# Fitting an antibody to the helical face of ISY1

The binder covers a largely helical surface of the pre-mRNA-splicing factor ISY1 homolog, where hydrophobic side chains lie among polar and charged ones, and reaches the target's C-terminal tail. All structures and binding outcomes here are computed predictions, with nothing measured in a laboratory.

Target sequence: MPHSQERRPFLASECNELPKAEKWRRQIISEISKKVAQIQNAGLGEFKIRDLNDEINKLLREKGHWEVRIKELGGPDYRVRI

Starting antibody Fv: VH: EVQLVESGGGLVQPGGSLRLSCEASEIFTRILQNNWVRQAPGKGLEWVSIIDSDGDTDYADSVKGRFTISRDNSKNTMYLQMNSLRAEDTAVYYCARQVTEFIFGFWGQGTLVTVSS VL: QSVLTQPPSVSAAPGQKVTISCSGSSSNIESYSVSWYQQLPGTAPKLLIYDNDMRYSGIPDRFSGSKSGTSATLGITGLQTGDEADYYCGTGDKSLDTLVFGGGTKLTVL

Structure prediction before any mutation:
Amino acid sequence: MPHSQERRPFLASECNELPKAEKWRRQIISEISKKVAQIQNAGLGEFKIRDLNDEINKLLREKGHWEVRIKELGGPDYRVRI
Amino acid sequence: EVQLVESGGGLVQPGGSLRLSCEASEIFTRILQNNWVRQAPGKGLEWVSIIDSDGDTDYADSVKGRFTISRDNSKNTMYLQMNSLRAEDTAVYYCARQVTEFIFGFWGQGTLVTVSS
Amino acid sequence: QSVLTQPPSVSAAPGQKVTISCSGSSSNIESYSVSWYQQLPGTAPKLLIYDNDMRYSGIPDRFSGSKSGTSATLGITGLQTGDEADYYCGTGDKSLDTLVFGGGTKLTVL
């Protein structure tokens, strides 16, 4: 099979390989950090800030699903605020 | 522009009480996990307390039973009620928002609390 | 005293490289993601590195992070006088059931 652009699965349950689930979790963290940094930039309008915040909240929910899946696959428990 | 602004610091005697506030724009009420982190003069950072998106709280052992973290999402404000203050509580108190585990991407400017006779 | 041990100070000339270590245990660095923070004099901490080795947005690539076992390392190349600051590692600790920061390292650029 030639090179393929692998996209993060819509559902975390579709991923059965711990290393790939960890890769997707790190990708989500990177997306969150980029959006958080964008909010910190001066000059954004209130609507853009609200859109970024909504995107961050959606990404945080998705990250939670991947963390559950990682635990199911035998990986670490990332809900560390315990 | 989005900022975290602490207030309520000051001079207080041992055994006294003080309430710190951390105000953010309305948009920040949707960013999870709110923390207080303190720094004694000339010392390092010390985590104090957290309140998460579900309202669950936790505290460092050194402040359990004396400090209470709370929030009012309608005002985009987090609070730290500090009771039975001791000299060792003297520090700059920062609010810091944890976007995800151990990523403290937002910090306020800090407010100084001095506990002295 | 922190459960994460950092050297109290490091120094190097402009243009040179330094590393700052953060030593912990299986209850913290080995188990959880490590972040690094820069605190310039008189300012609040600023996030440099998250998730062990990821640069935060806007952080130049001369800052790098790594983790091996119970230790984490911040690397800074091409030192500038503006890098003179205190540097902290941070992570969770499952034995203490809390968030912890290292004791901090003062970087002096000679």

HC and LC mark the binder's heavy and light chains, each numbered sequentially rather than by an antibody scheme. Every candidate is made from, and compared with, the parent sequence, meaning the best design so far.

## The loops around the helices and tail

Q: True or false: HC I27L, L32R and D52N with LC Y32I would boost predicted affinity?

A: False; it stays about level, and the parent sequence is kept. HC Asn52 lacks the aspartate's salt bridge to target Arg81, but LC Asp97 forms one and HC Asp58 also meets that arginine, which may compensate. HC position 27 remains peripheral, HC position 32 still has no steady partner, and LC Ile32 keeps the contact with target Val80.

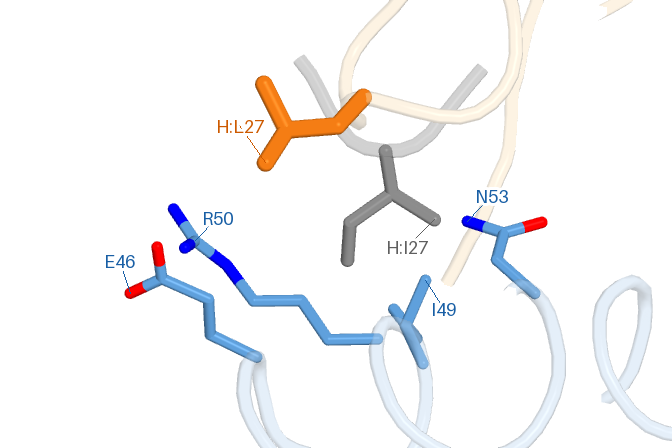
HC I27L beside target Glu46, Ile49, Arg50 and Asn53, with the old side chain gray, the new one orange and target residues blue. These views use one predicted model apiece and draw its polar contacts as dashes; the text counts only contacts that most of the models share.

Q: Is the candidate with HC I31P and E101P an improvement over the parent sequence?

A: No, it is a predicted step backward and is dropped. In the parent sequence, HC Ile31 grazes target Asn53 and Asn57, while HC Glu101 forms salt bridges with target Arg25 and Lys63. The candidate cannot be placed reliably, so its contacts are unknown and neither proline can be singled out.

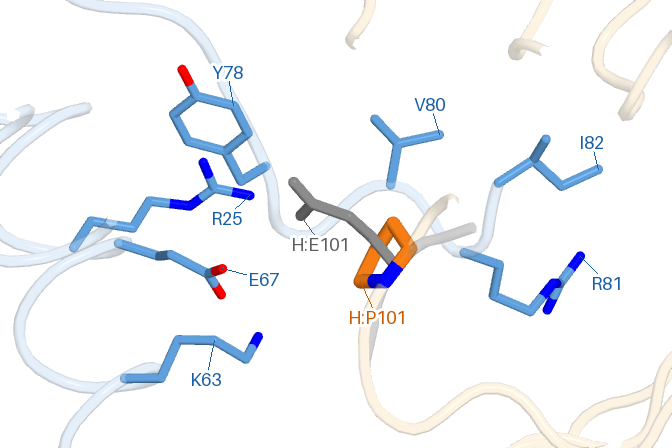
HC E101P with target Arg25, Lys63, Glu67 and the tail.

Q: How do HC R30K, I31P and T100I with LC D97N affect binding strength?

A: Predicted strength decreases, and the parent sequence stays. Of the replaced residues, only HC Thr100 is firmly engaged, resting against target Lys63 and hydrogen bonding to it. Isoleucine has no hydroxyl to offer, but four changes and an uncertain pose leave the cause open.

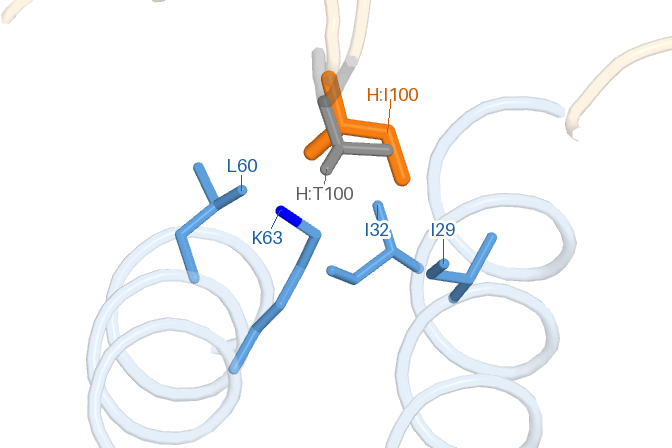
HC T100I among target Ile29, Ile32, Leu60 and Lys63.

Q: True or false: LC D51W would raise affinity?

A: False; modelled affinity goes down, and the change is discarded. LC Asp51 holds target Arg26 through packing, a salt bridge and a backbone hydrogen bond. No dependable pose emerges with tryptophan, plausibly because a bulky neutral ring is a poor substitute for a small acid here.

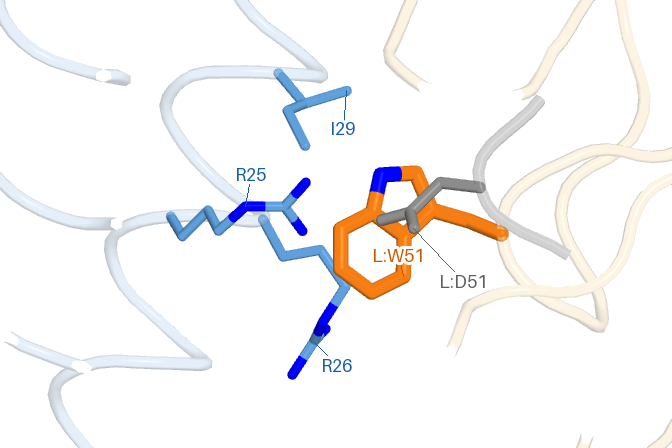
LC D51W near target Arg25, Arg26 and Ile29.

## HC CDR1 and the surrounding loops

Q: Does HC L32V improve on the parent sequence?

A: No, it is predicted to be on par and is not adopted. Neither side chain contacts the target steadily. A backbone hydrogen bond appears between HC Phe28 and target Asn53, without evident benefit.

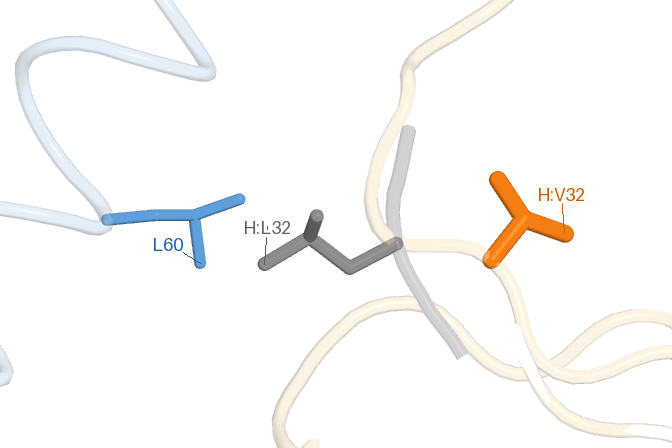
HC L32V shown with target Leu60.

Q: What is the impact of HC I31P, L32F and I50E with LC M54L on binding strength?

A: Predicted strength increases greatly, and this becomes the parent sequence. HC Pro31 settles against target Asn53, Ile56 and Asn57, where isoleucine only brushes the asparagines. HC Phe32 reaches target Val36, whereas leucine has no steady partner. Both rings may fit the helical surface more closely, although the credit belongs to the whole set.

HC Glu50 gives up isoleucine's contact with target Arg81, and LC Leu54 stays against target Arg26. Elsewhere, HC Val99 and Thr100 gain target Leu60, while the losses include the salt bridge from HC Asp52 to target Arg81.

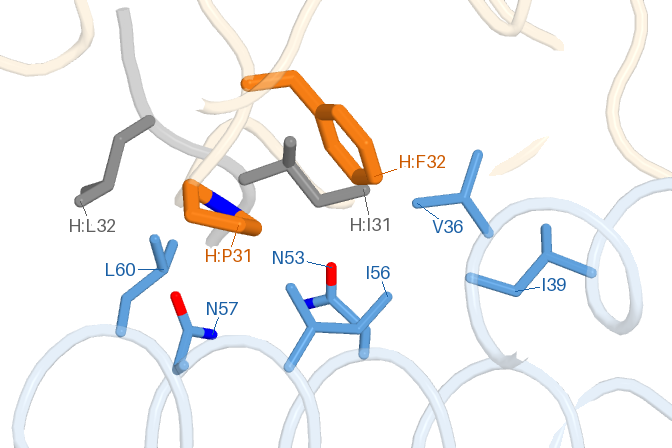
HC I31P and L32F with target Val36, Ile39, Asn53, Ile56, Asn57 and Leu60.

Q: True or false: HC F28L with T100Y would strengthen binding?

A: False; computed affinity falls sharply, and neither change is kept. HC Phe28 only skims the target, whereas HC Thr100 nestles among target Ile32, Leu60 and Lys63, hydrogen bonding to the lysine. Tyrosine may be too large for that spot, though there is no trustworthy pose to confirm it.

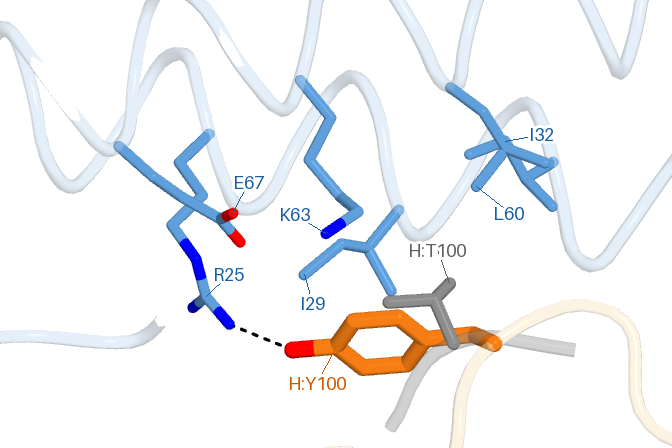
HC T100Y with target Ile29, Ile32, Leu60 and Lys63.

Q: Is HC P31H with LC G92W an advance on the parent sequence?

A: No, it is a large predicted step backward and is set aside. HC His31 keeps target Asn53 and hydrogen bonds to Asn57, but lacks proline's contact with Ile56. LC Trp92 meets target Arg81, where glycine only grazes Ile82. Despite other new contacts, HC Val99 and Thr100 both leave target Leu60, suggesting that lost hydrophobic packing outweighs the gains.

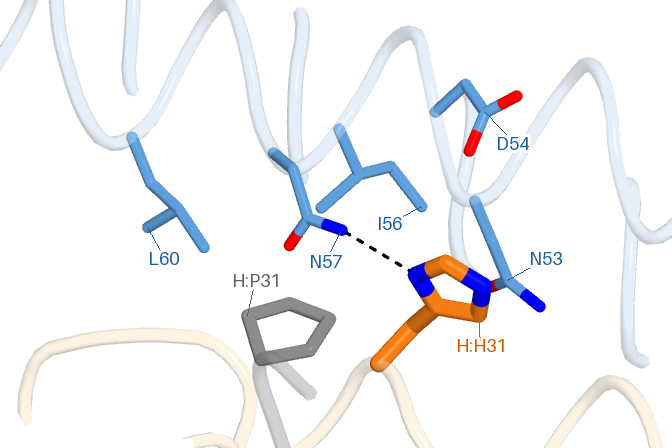
HC P31H beside target Asn53, Ile56 and Asn57.

## HC CDR2 and CDR3

Q: What does the reversion HC E50I do to binding strength?

A: Predicted strength decreases, so HC Glu50 stays. The contacts do not explain this: glutamate has no steady partner, while isoleucine brushes target Ile82 and HC Asp58 even gains a salt bridge with target Arg81.

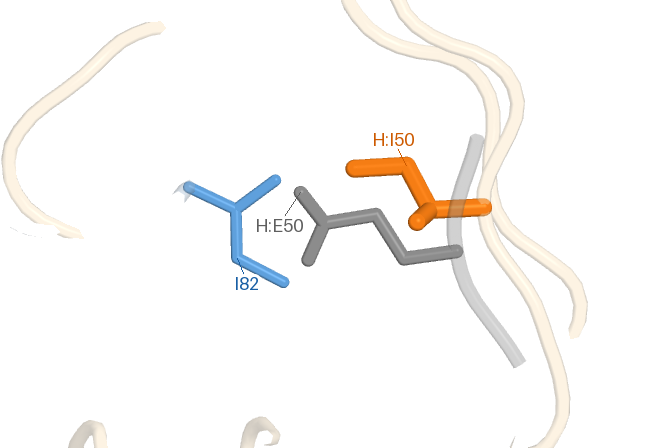
HC E50I near target Ile82.

Q: True or false: HC G105A would boost affinity?

A: True, predicted affinity goes up, and the change joins the parent sequence. Both residues make a backbone hydrogen bond with target Gln40. HC Val99 trades target Leu60 for Val36, and HC Thr100 loses its packing against target Lys63 but keeps the hydrogen bond. Alanine is less flexible than glycine and may steady the loop.

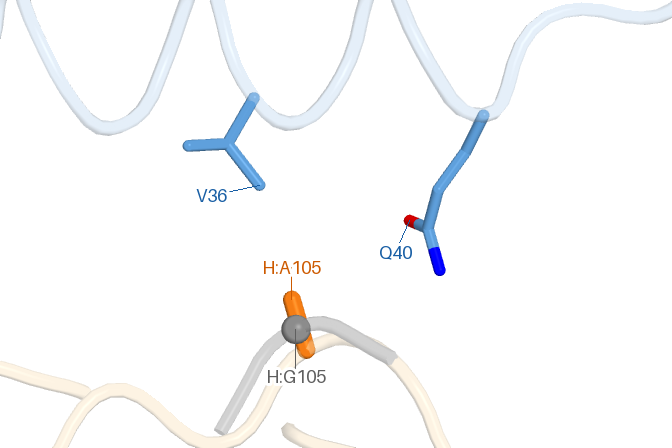
HC G105A beside target Val36 and Gln40.

Q: Is the candidate with HC N34T and E50I an improvement?

A: No, it is modelled as a step backward and is dropped. HC position 34 has no steady target contact either way, and HC Ile50 again only grazes target Ile82. LC Tyr32 loses that residue, while HC Phe28 gains target Ile39. The result agrees with the earlier preference for HC Glu50.

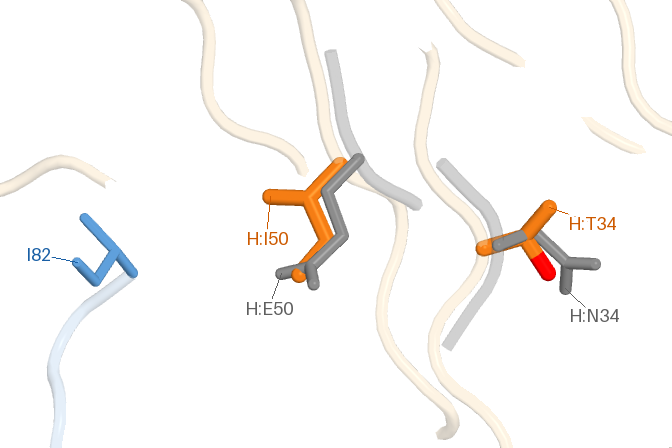
HC E50I and N34T with target Ile82.

Q: How does HC T100I alone affect binding strength?

A: Computed strength decreases steeply, so threonine stays. Isoleucine keeps the contacts with target Ile32 and Leu60 and adds Ile29, but loses the hydrogen bond to Lys63. That polar link appears to matter more than extra hydrophobic surface.

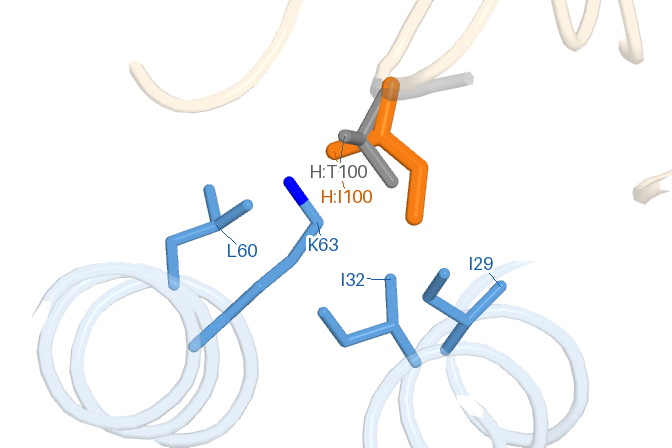
HC T100I facing target Ile29, Ile32, Leu60 and Lys63.

Q: True or false: HC T100A with F106L would increase affinity?

A: False; predicted affinity drops heavily, and the parent sequence stands. Alanine removes the HC Thr100 hydroxyl, and leucine replaces the HC Phe106 ring that lies across target Val36, Ile39 and Gln40. Either loss could matter, and the candidate's placement is too uncertain to tell.

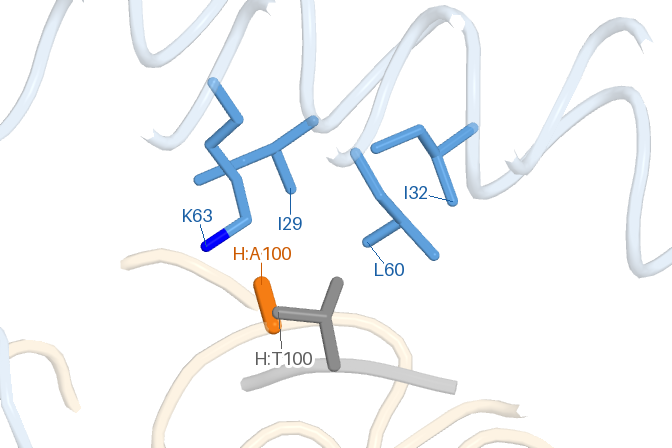
HC T100A with target Ile29, Ile32, Leu60 and Lys63.

## The helical face from HC CDR1 to LC CDR2

Q: Does HC F28L with T29G improve on the parent sequence?

A: Yes, it is a predicted improvement, and both changes carry forward. HC Phe28 rests against target Ile49 and Asn53, which leucine touches only lightly. HC Gly29 brushes target Asn53, where threonine has no steady contact, and HC Thr100 regains its packing against target Lys63. Smaller residues may let the loop settle more comfortably, but their separate effects are unknown.

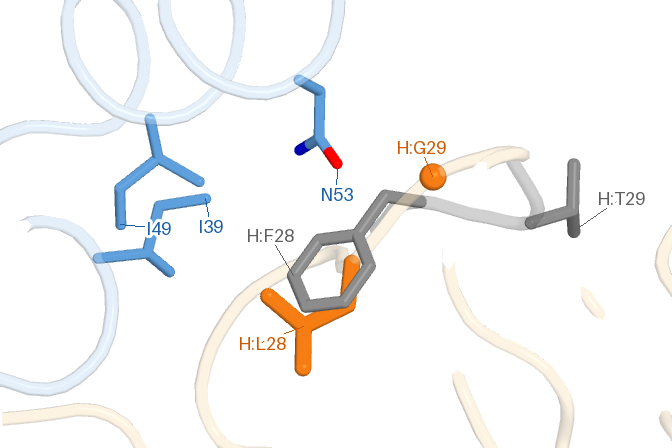
HC F28L and T29G near target Ile39, Ile49 and Asn53.

Q: What is the impact of HC E101P with LC L54M on binding strength?

A: Predicted strength is essentially unaffected, and the parent sequence is retained. HC Pro101 keeps target Ile29 but forfeits the salt bridges to Arg25 and Lys63. It also removes a negative charge near target Glu67, while LC Met54 keeps target Arg26 and adds Ser30. These effects may roughly cancel.

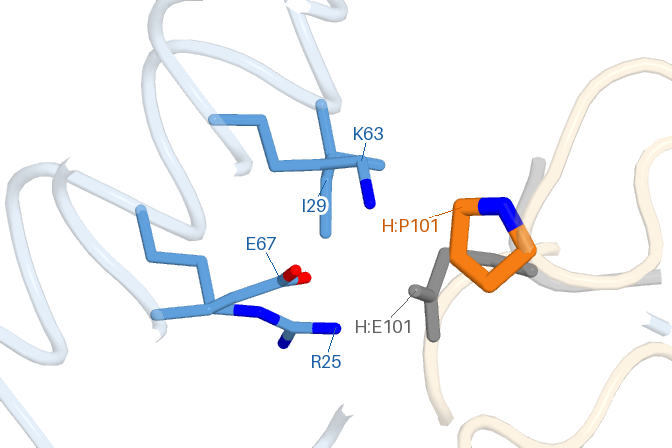
HC E101P among target Arg25, Ile29, Lys63 and Glu67.

Q: True or false: HC T100I would raise the affinity of this newer parent sequence?

A: False; expected affinity goes down, and the change is rejected. Isoleucine lies against target Leu60 and Lys63, but threonine's Ile32 contact and hydrogen bond to Lys63 are gone. The missing bond is common to both single-change candidates, making it the likeliest cause.

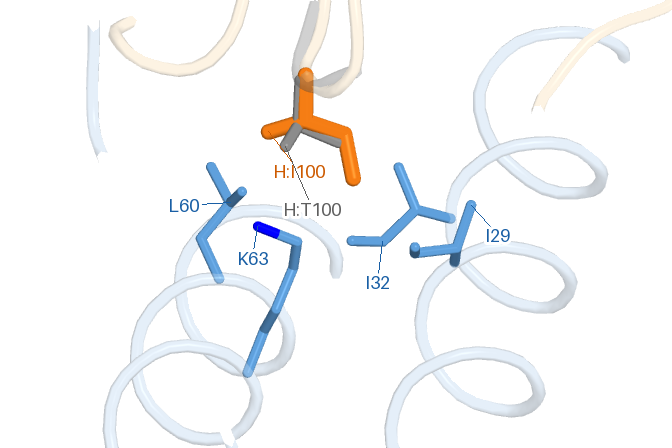
HC T100I beside target Ile29, Ile32, Leu60 and Lys63.

Q: Is HC F106Y with LC Y50N, L54K and S57D an improvement?

A: No, it is a large predicted setback and is not kept. The binder adopts a different pose, with HC Tyr106 against target Val80 instead of Val36, Ile39 and Gln40. LC Asn50 loses tyrosine's hold on target Ile29, Ser30 and Ser33, and LC Lys54 leaves target Arg26, possibly through charge repulsion. LC position 57 shifts its faint contact from target Ala37 to the tail. No single change can be blamed.

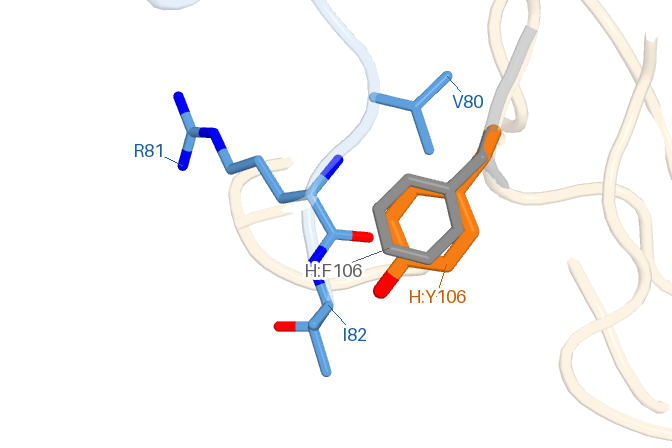
HC F106Y with target Val80, Arg81 and Ile82, the old binder laid onto the new pose.

## The whole interface

The best design carries HC F28L, T29G, I31P, L32F, I50E and G105A with LC M54L. Its interface is confidently modelled, and it is predicted to bind far better than the starting antibody.

Best sequence: VH: EVQLVESGGGLVQPGGSLRLSCEASEILGRPFQNNWVRQAPGKGLEWVSEIDSDGDTDYADSVKGRFTISRDNSKNTMYLQMNSLRAEDTAVYYCARQVTEFIFAFWGQGTLVTVSS VL: QSVLTQPPSVSAAPGQKVTISCSGSSSNIESYSVSWYQQLPGTAPKLLIYDNDLRYSGIPDRFSGSKSGTSATLGITGLQTGDEADYYCGTGDKSLDTLVFGGGTKLTVL

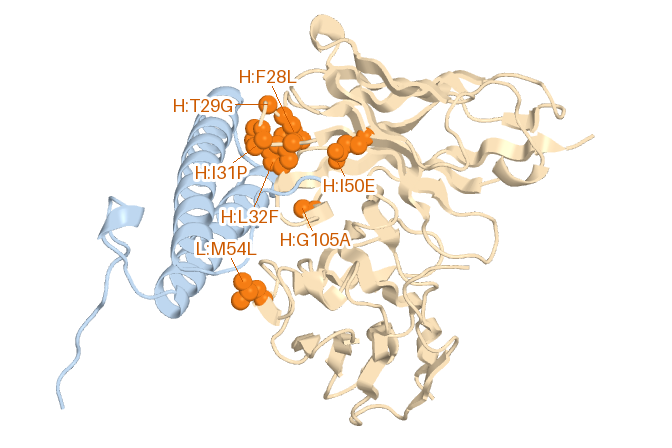
The final complex, with the target pale blue, the binder pale orange and side chains that differ from the start as orange spheres.

The predictions favor hydrophobic packing along the helices, supported by specific polar links. The clearest preference is threonine at HC position 100, which fits against target Ile32 and Leu60 while hydrogen bonding to Lys63. Rings at HC Pro31, Phe32 and Phe106 cover target Val36, Ile39 and Ile56, and LC Tyr50 covers target Ile29 and Ser33, although none of these rings is tested alone. Target Arg26 pairs with the acids LC Asp51 and Asp53.

The predictions also favor alanine over glycine at HC position 105, the HC Leu28 and Gly29 pair, and glutamate over isoleucine at HC position 50 despite its lack of steady contact. The HC Glu101 salt bridges look dispensable in at least one setting. The modelling argues against bulky or nonpolar replacements for HC Thr100, tryptophan in place of LC Asp51, and changing HC Phe106 together with LC Tyr50 and its neighbors. Extra contacts with the target's tail bring no predicted gain in the candidates that trade helical packing for them.